# Editing an antibody against a Flavobacteriales acetyltransferase

The target, a GNAT family acetyltransferase from Flavobacteriales: MPQLIELGNKADMLEQLSIIQQLYPDYTLEIYGDLLDKMIPHNYKQLIVVENGITMGLAGFWIGTKLWCGKYLEMDNVVVHEDFRSKGIGSIMTNYLNQKAIDENCNMIALDAYTTNFGAQKFYMNHGFVPKGFHFVKYLK

The starting Fv, its heavy (H:) and light (L:) chains each numbered sequentially: VH: EVQLVESGGGLVKPGGSLKLSCAASGFKVYEYRMSWVRQSPEKRLEWVAEVPALGNSTYYPDTLTGRFTISRDNAKNTLYLEMTSLRSEDTAMYYCASLSYEYGYWGQGTLVTVSA VL: DIVMTQSPSSLAVSVGEKVTMSCRSSQSVFNENNDRDLLAWFQQKPGQSPKMLIYWASNRASGVPDRFTGSGSGTDFTLTISSVQAEDLAVYYCKQRRRGITFGGGTKLEIK

The predicted pose of the binder on its target:
């Protein structure tokens, strides 16, 4: 039976570096830790799905407030362990965070999916997400 | 000061086995991604094994799967490469390395020669 | 596997000349998760271990002189030395880590 665990501190999050490296293969413990130091004060947390001591999935999330939507939960750094794909782990995490958002009195749950990642787009639309806008970036370096 | 020192290389016959060591100082091997990279006599570089920071997963190129095993001993701050069923094409200088996006630390290497 | 192909295999130049060398990957090495090309350049001087020059295709590692410039994206990458010095005699390797780790065959730089 998989367990769902919320991580709120740096030490616990650092233990998840190996699954984080599926998203960021070149990150070191030092780099990940330095970024977490800047993210955690802004209400960043992580959800993990664990069975038999193995992290099967990880989803980062932020709880914040914006003028247009009020309180909201944003999913970030969502990854399923490569050996556990097609076992519904993504749905487990999404459903958990949807309920978390409701329990936290959020008006909205949100995420960004890359324009080229059609699989993620289909997955989230099947879970009730709708596309609302584009995320524009400008590289300053 | 970061230092990586490999040892355990030598002459071995085909089919033989060898265990390489890499003693690290200036950082803890458990906290960094650690790799073995070999360089052939023709100066070709080839990654042969990797272990992630804080994890027990091990990664190998498909061509070497089943013959090489990477491990580390956190108490001794030492990385290992166990090689079995050695072939002449495994003859190379074997480097212990920690390769990040921002920097790369390499040892000086230990020579493995596989010949009859 | 992502195959890394470097060219030329060797070249010789005089001190002060500009040098360019190329590295091409059989597949994109771009990581959309952090918007980086996971491509590095290493220098190996005679009798020495490799030393990192460039990471993320264009970022100089600490202590690397400004004359070394990395450029390119996706599958096509270039290392440029704007004014070659005598101490730049080395073999230069590219490396990707988008999927596994693979190195190019190297470009040997000789000084006339």
């Amino acid at each position: 039976m998989p367990q769902l665990i919320e991580l709120g501190n740096k030490a616990d999050m650092l233990e998840q570096l190996s699954i984080i490296q599926q998203l960021y293969p070149d990150y070191t413990l030092e780099i990940y830790g330095d970024l977490l130091d800047k993210m955690i004060p802004h209400n960043y947390k992580q959800l993990i799905v664990v069975e038999n001591g193995i992290t099967m999935g990880l989803a980062g999330f932020w709880i914040g407030t914006k003028l247009w939507c009020g309180k909201y939960l944003e999913m970030d750094n969502v990854v399923v362990h490569e050996d556990f794909r097609s076992k519904g782990i993504g749905s487990i995490m999404t459903n958990y965070l949807n309920q978390k958002a409701i329990d936290e009195n959020c008006n909205m749950i949100a995420l960004d999916a890359y324009t080229t990642n059609f699989g993620a787009q289909k997955f989230y639309m099947n879970h009730g997400f709708v596309p609302k806008g584009f995320h524009f970036v400008k590289y300053l370096k | 000061e970061v230092q990586l020192v490999e040892s355990g290389g030598g002459l071995v016959k085909p089919g033989g086995s060898l265990k390489l060591s890499c003693a690290a100082s200036g950082f803890k091997v458990y906290e960094y991604r650690m790799s073995w990279v070999r360089q052939s006599p023709e100066k070709r570089l080839e990654w042969v094994a990797e272990v992630p920071a804080l994890g027990n997963s091990t990664y190998y190129p498909d061509t070497l799967t089943g013959r090489f095993t990477i491990s580390r001993d956190n108490a001794k701050n030492t990385l290992y490469l166990e090689m079995t069923s050695l072939r002449s094409e495994d003859t190379a200088m074997y480097y212990c390395a920690s390769l990040s996006y921002e920097y790369g630390y390499w040892g000086q290497g230990t020579l493995v020669t596989v010949s009859a | 596997d992502i195959v890394m192909t470097q060219s030329p295999s060797s070249l010789a130049v005089s001190v002060g000349e500009k040098v360019t060398m190329s590295c091409r990957s059989s597949q994109s090495v771009f990581n959309e998760n952090n918007d980086r090309d996971l491509l590095a350049w290493f220098q190996q001087k005679p009798g020495q271990s490799p030393k990192m020059l460039i990471y993320w295709a264009s970022n100089r590692a600490s202590g690397v002189p400004d004359r070394f410039t990395g450029s390119g994206s996706g599958t096509d990458f270039t290392l440029t030395i704007s004014s070659v010095q005598a101490e730049d005699l080395a073999v230069y390797y590219c490396k990707q880590r988008r999927r596994g780790i693979t190195f190019g065959g190297g470009t040997k730089l000789e000084i006339k």

Every structure and binding outcome here comes from prediction, not measurement.

## H:p.Pro52Thr

Problem: In CDR-H2, H:Pro52 rests against the target's Ser18. With threonine swapped in, does the binder hold on differently?

Solution: Yes, it is predicted to lose hold. No reliable pose emerges, so contacts cannot explain why. The starting design remains the template, the best design so far.

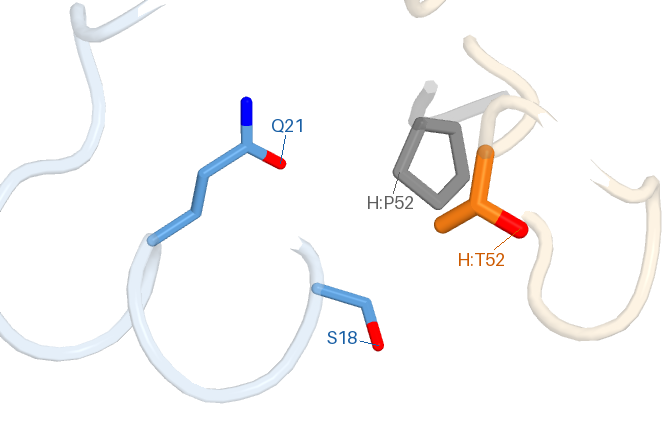
H:p.Pro52Thr laid onto the template's pose near Ser18 and Gln21, with the old side chain gray, the new orange and target residues blue. Each close-up shows one of several predicted models, with close polar atoms joined by dashes; the description keeps to bonds found in a majority of the models.

## L:p.Asn34Gln

Problem: In CDR-L1, L:Asn34 touches the target's Tyr24. What consequence does glutamine have for binding?

Solution: Predicted binding becomes much stronger, and this candidate becomes the template. The glutamine lies along the target's Tyr24–Tyr27 loop and hydrogen-bonds to Asp26's backbone, probably thanks to its extra reach. Elsewhere, L:Arg97 gains a salt bridge to Asp26 and H:Leu54 meets Leu17, while L:Asn31 loses its bond to Leu23.

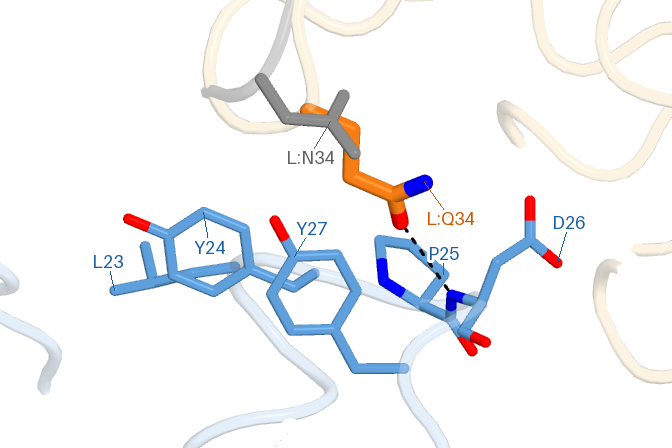
L:p.Asn34Gln beside target residues Leu23 through Tyr27.

## L:p.Asn33Leu

Problem: In CDR-L1, L:Asn33 sits against the target's Leu23 and Tyr24, hydrogen-bonding to Leu23's backbone and to Tyr114. Does the leucine variant hold on more tightly?

Solution: Seemingly not; its predicted grip loosens sharply, leaving no dependable pose. Leucine is similar in size but cannot make those hydrogen bonds, which likely matters.

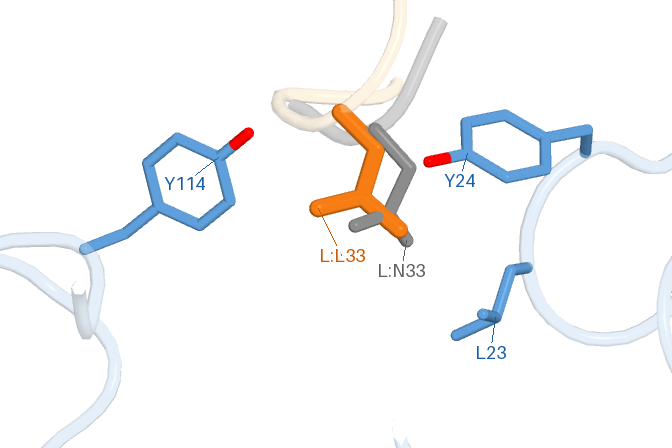
L:p.Asn33Leu with the target's Leu23, Tyr24 and Tyr114.

## H:p.Ala53Asn

Problem: In CDR-H2, H:Ala53 touches the target's Leu17, and its backbone hydrogen-bonds to Gln21. Does asparagine change the hold?

Solution: Yes, the modelled hold is far weaker. The Leu17 contact survives, but the Gln21 bond goes, and L:Gln34 stops nestling against Pro25 and Asp26. Perhaps this short amide disturbs the fit without reaching a partner.

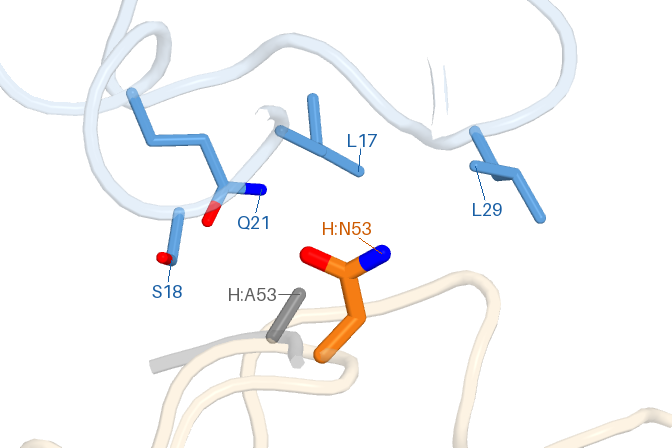
H:p.Ala53Asn among the target's Leu17, Ser18, Gln21 and Leu29.

## H:p.Arg33Asn/H:p.Leu99Ile/L:p.Glu32Val

Problem: H:Arg33 (CDR-H1) hydrogen-bonds to the target's Gln21, while H:Leu99 (CDR-H3) has no lasting contact. L:Glu32 (CDR-L1) bonds to Thr116 and, through its backbone, Tyr114. What do these edits do to binding?

Solution: Computed binding becomes much weaker, and the pose is uncertain. Asparagine lacks arginine's reach and valine has no polar side chain, but the blame cannot be apportioned.

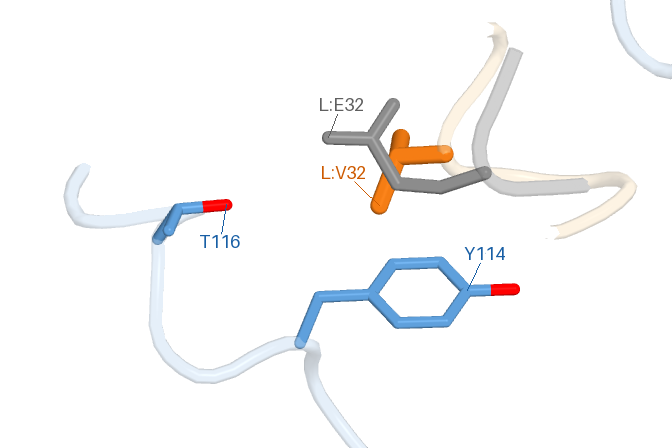
L:p.Glu32Val near the target's Tyr114 and Thr116.

## H:p.Tyr59Thr/L:p.Asn33Arg

Problem: H:Tyr59 (CDR-H2) leans on the target's Glu82, and L:Asn33 links Leu23 and Tyr114. Does this variant hold on more tightly?

Solution: Seemingly not; the predicted grip is far looser, with no trustworthy pose. Arginine may be too long where a compact amide fits, though removing the tyrosine ring could also contribute.

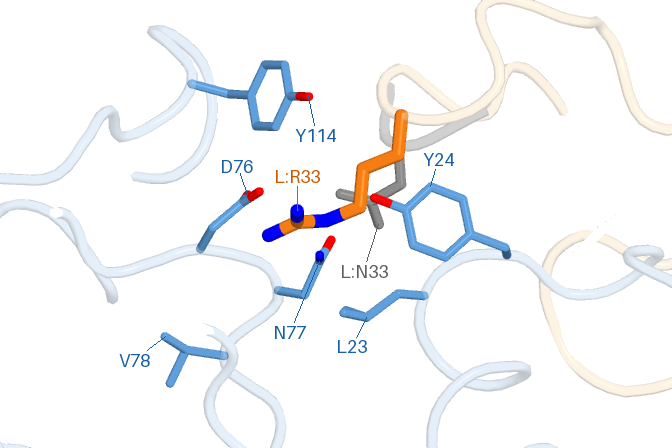
L:p.Asn33Arg with the target's Leu23, Tyr24, Asp76 through Val78, and Tyr114.

## H:p.Tyr59Leu/L:p.Gln34Arg

Problem: H:Tyr59 contacts the target's Glu82, and L:Gln34 lines the Tyr24–Tyr27 loop. With leucine and arginine swapped in, is the hold different?

Solution: Yes, it is expected to weaken greatly. The binder finds no convincing placement. Arginine may crowd the loop, or leucine may suit Glu82 poorly; the pair does not tell us which.

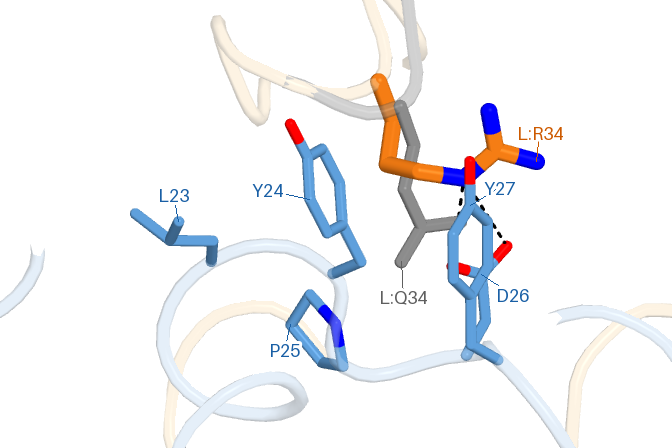
L:p.Gln34Arg alongside target residues Leu23 through Tyr27.

## L:p.Trp56Arg

Problem: In CDR-L2, L:Trp56 hydrogen-bonds to the target's Asp26. What consequence does arginine have?

Solution: Predicted binding becomes weaker. Arginine forms a salt bridge with Asp26, and L:Asn31 regains its Leu23 bond. However, L:Asn33 loses its Tyr114 bond, and contacts from H:Leu54 to Leu17 and L:Gln34 to Pro25 lapse. The added charge apparently does not repay these shifts.

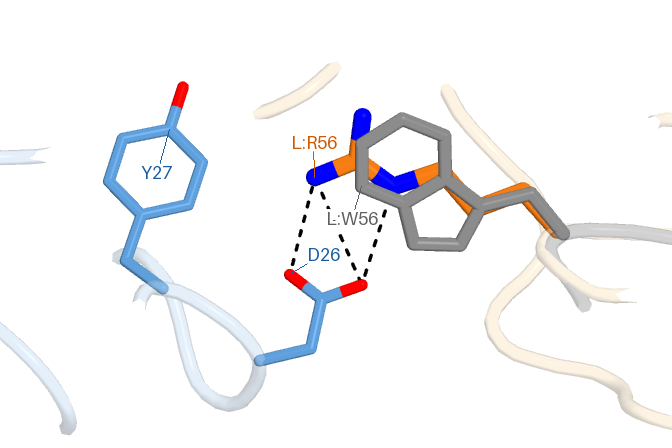
L:p.Trp56Arg next to the target's Asp26 and Tyr27.

## L:p.Glu32Pro/L:p.Arg97Pro

Problem: L:Glu32 engages the target's Tyr114 and Thr116, while L:Arg97 (CDR-L3) pairs with Asp26. Do two prolines tighten the hold?

Solution: Seemingly not; the computed grip loosens drastically, and no pose is credible. Proline offers neither a polar side chain nor a backbone NH, so either site could suffer.

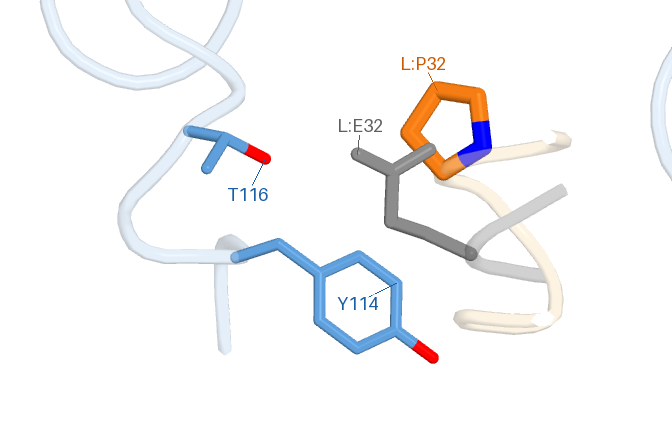
L:p.Glu32Pro by the target's Tyr114 and Thr116.

## L:p.Asn31Tyr

Problem: In CDR-L1, L:Asn31 only grazes the target's Leu23 and Pro25. Does tyrosine alter the hold?

Solution: Yes, the binder is predicted to lose much of its hold, with no settled pose. Such light contacts hardly explain this; there may be no room for a large side chain.

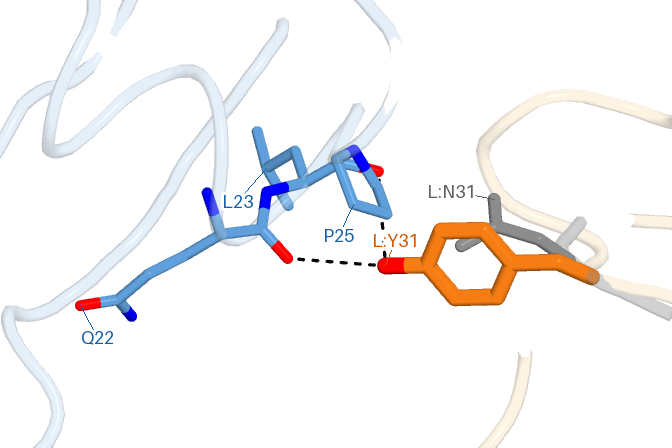
L:p.Asn31Tyr facing the target's Gln22, Leu23 and Pro25.

## H:p.Arg33Ser

Problem: H:Arg33 lies against the target's Gln21 and hydrogen-bonds to it. What does serine do to binding?

Solution: Modelled binding becomes far weaker, and the placement is unresolved. Serine, like asparagine earlier, is probably too short to reach Gln21.

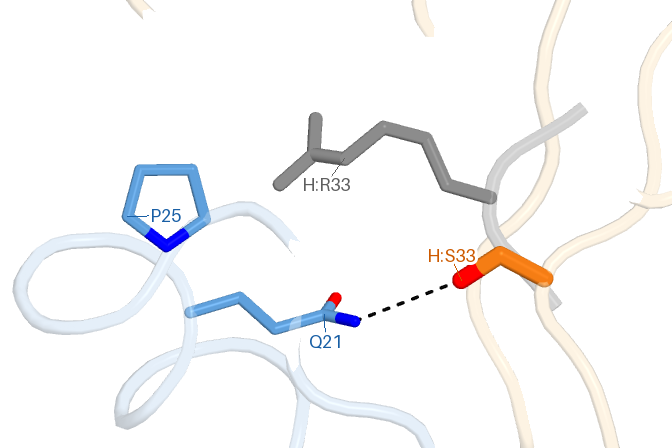
H:p.Arg33Ser with the target's Gln21 and Pro25.

## L:p.Asn31Arg/L:p.Arg97Ile

Problem: L:Asn31 brushes the target's Leu23 and Pro25, and L:Arg97 forms a salt bridge with Asp26. Does this variant grip more tightly?

Solution: Seemingly not; its predicted grip is much looser and its pose unreliable. Bulk at L:31 may again be unwelcome, and isoleucine gives Asp26 no polar partner, but neither effect is isolated.

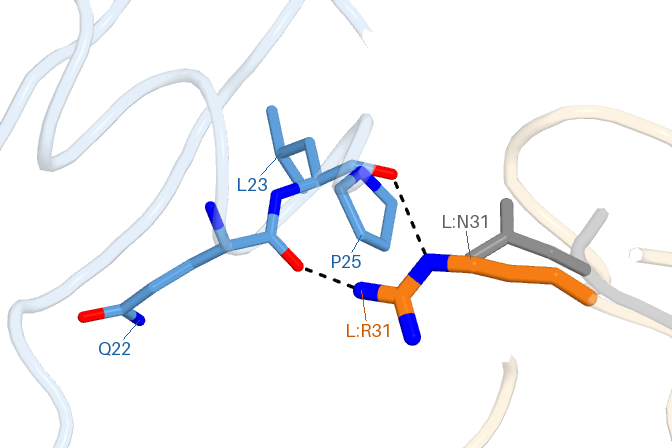
L:p.Asn31Arg near the target's Gln22, Leu23 and Pro25.

## H:p.Ser57Arg/L:p.Arg97His

Problem: H:Ser57 (CDR-H2) skims the target's His81, while L:Arg97 pairs with Asp26. With arginine and histidine swapped in, does the hold change?

Solution: Yes, it is predicted to hold far better, and both edits enter the template. H:Arg57 reaches a salt bridge with Asp83, and L:His97 sits against Asp26 and hydrogen-bonds to it. Plausibly a new acidic partner is gained while Asp26 stays satisfied, though neither edit can claim the credit alone.

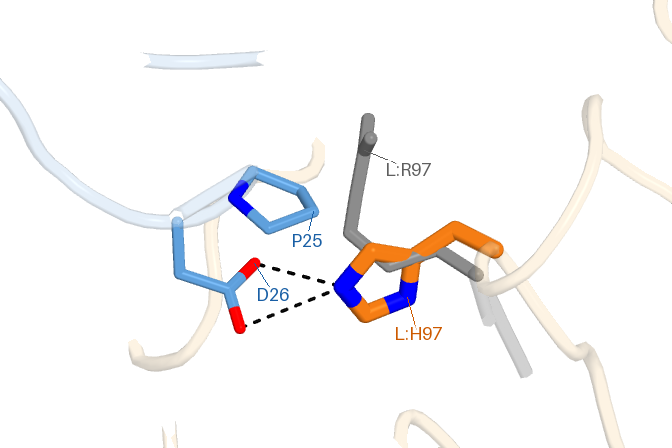
L:p.Arg97His beside the target's Pro25 and Asp26.

## H:p.Glu31Gln/H:p.Gly55Leu/H:p.Tyr101Asn

Problem: H:Glu31 (CDR-H1) contacts the target's Leu29, H:Gly55 (CDR-H2) grazes Ser18, and H:Tyr101 (CDR-H3) rests on Ile31. What consequence do these edits have?

Solution: Expected binding becomes much weaker. H:Leu55 meets Ser18 and H:Leu54 gains Glu15, but H:Gln31 only skims Thr28 and Leu29, and H:Asn101 touches Asp26 instead of Ile31. Lost hydrophobic contact or lost glycine flexibility could be responsible.

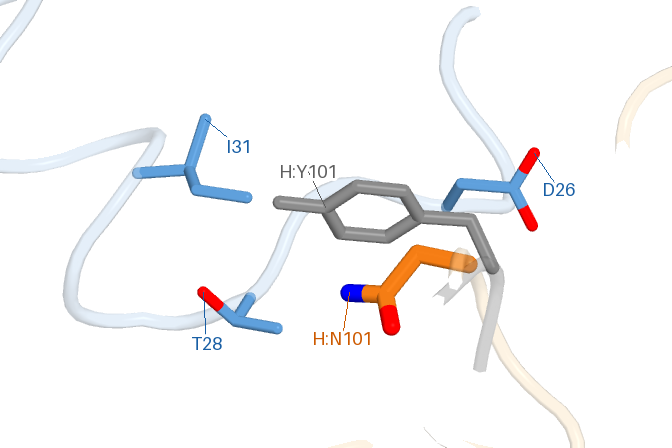
H:p.Tyr101Asn among the target's Asp26, Thr28 and Ile31.

## H:p.Gly55Pro/H:p.Tyr59Ile/L:p.Gln34Tyr

Problem: H:Gly55 brushes the target's Ser18, H:Tyr59 now hydrogen-bonds to Glu82, and L:Gln34 bonds to Asp26's backbone and side chain. Does this variant hold on more tightly?

Solution: Seemingly not; the modelled grip loosens greatly. L:Tyr34 keeps both bonds but loses Tyr27, H:Ile59 loses Glu82, and H:Pro55 just grazes Leu14. H:Leu54 also leaves Leu17. Disruption of CDR-H2 is a plausible, unproven cause.

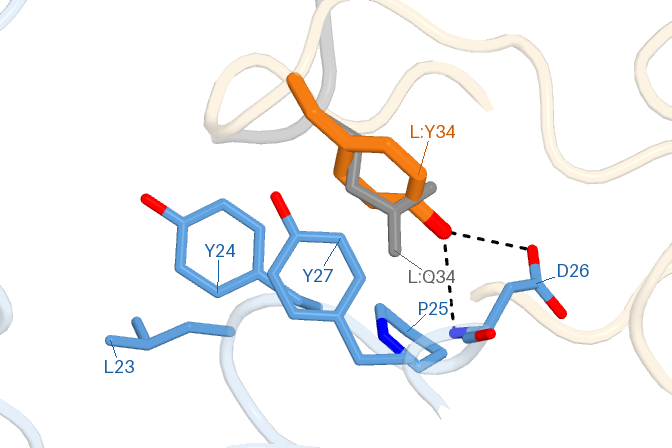
L:p.Gln34Tyr along target residues Leu23 through Tyr27.

## H:p.Pro52Thr/H:p.Ala53Gln/H:p.Asn56Asp

Problem: In CDR-H2, H:Pro52 now skims the target's Ser18 and Gln21, H:Ala53 touches Leu17, and H:Asn56 has no stable contact. Do these swaps change the hold?

Solution: Yes, it is predicted to hold better, and all three edits are kept. H:Thr52 settles against Ser18, and H:Asp56 hydrogen-bonds to that serine. H:Gln53 keeps Leu17 and bonds to Gln21 and Tyr27's backbone, perhaps reaching where asparagine could not.

H:Glu31 gains bonds to the backbones of Leu29 and Glu30, despite Glu30's like charge. Lost are H:Arg57's Asp83 bridge, H:Leu54's Leu17 contact and a bond from H:Arg33 to Pro25's backbone. Threonine alone hurt the starting design, so its effect may depend on its neighbours, or they may outweigh it.

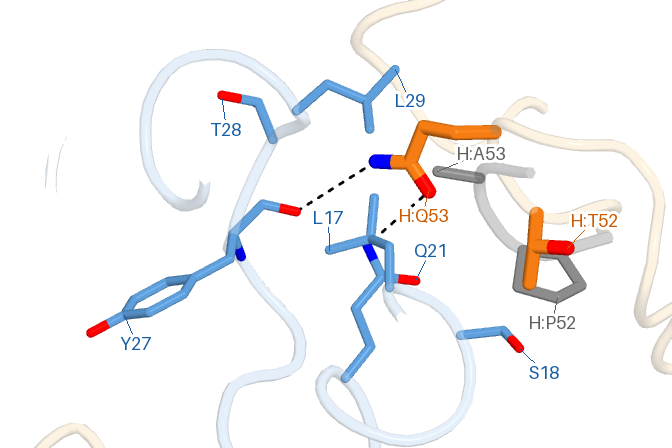
H:p.Ala53Gln and H:p.Pro52Thr with the target's Leu17, Ser18, Gln21 and Tyr27 through Leu29.

## What the target wants

The best design carries H:p.Pro52Thr/H:p.Ala53Gln/H:p.Asn56Asp/H:p.Ser57Arg/L:p.Asn34Gln/L:p.Arg97His. It has a confidently modelled interface and is predicted to bind far better than the start.

Its sequence: VH: EVQLVESGGGLVKPGGSLKLSCAASGFKVYEYRMSWVRQSPEKRLEWVAEVTQLGDRTYYPDTLTGRFTISRDNAKNTLYLEMTSLRSEDTAMYYCASLSYEYGYWGQGTLVTVSA VL: DIVMTQSPSSLAVSVGEKVTMSCRSSQSVFNENQDRDLLAWFQQKPGQSPKMLIYWASNRASGVPDRFTGSGSGTDFTLTISSVQAEDLAVYYCKQHRRGITFGGGTKLEIK

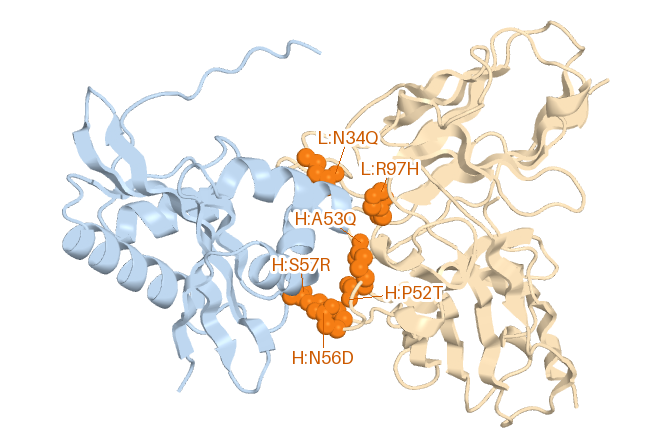
The final complex, with the target pale blue, the binder pale orange and side chains that differ from the start as orange spheres.

The predictions favor surrounding the target's Tyr24–Tyr27 loop with hydrogen-bonding side chains: glutamine at L:34, tryptophan at L:56 and histidine at L:97, all engaging Asp26. Compact asparagines at L:31 and L:33 bond to Leu23's backbone, while L:Glu32 and L:Asp35 reach Tyr114, Thr116 and Tyr139.

On the heavy chain, they favor long polar side chains at H:33 and H:53 for the target's Gln21, with H:Thr52 and H:Asp56 at Ser18. H:Arg57 ends up bonding to Ser18 and Gln22 and forming a salt bridge with Glu82, which H:Tyr59 also engages. H:Tyr101 covers Ile31.

They disfavor bulk at L:31, leucine at L:33, a short side chain at H:33, and trading L:Trp56 for a salt bridge. Replacing L:Glu32, H:Gly55 or H:Tyr59 also looks risky, though those edits appear only in combinations.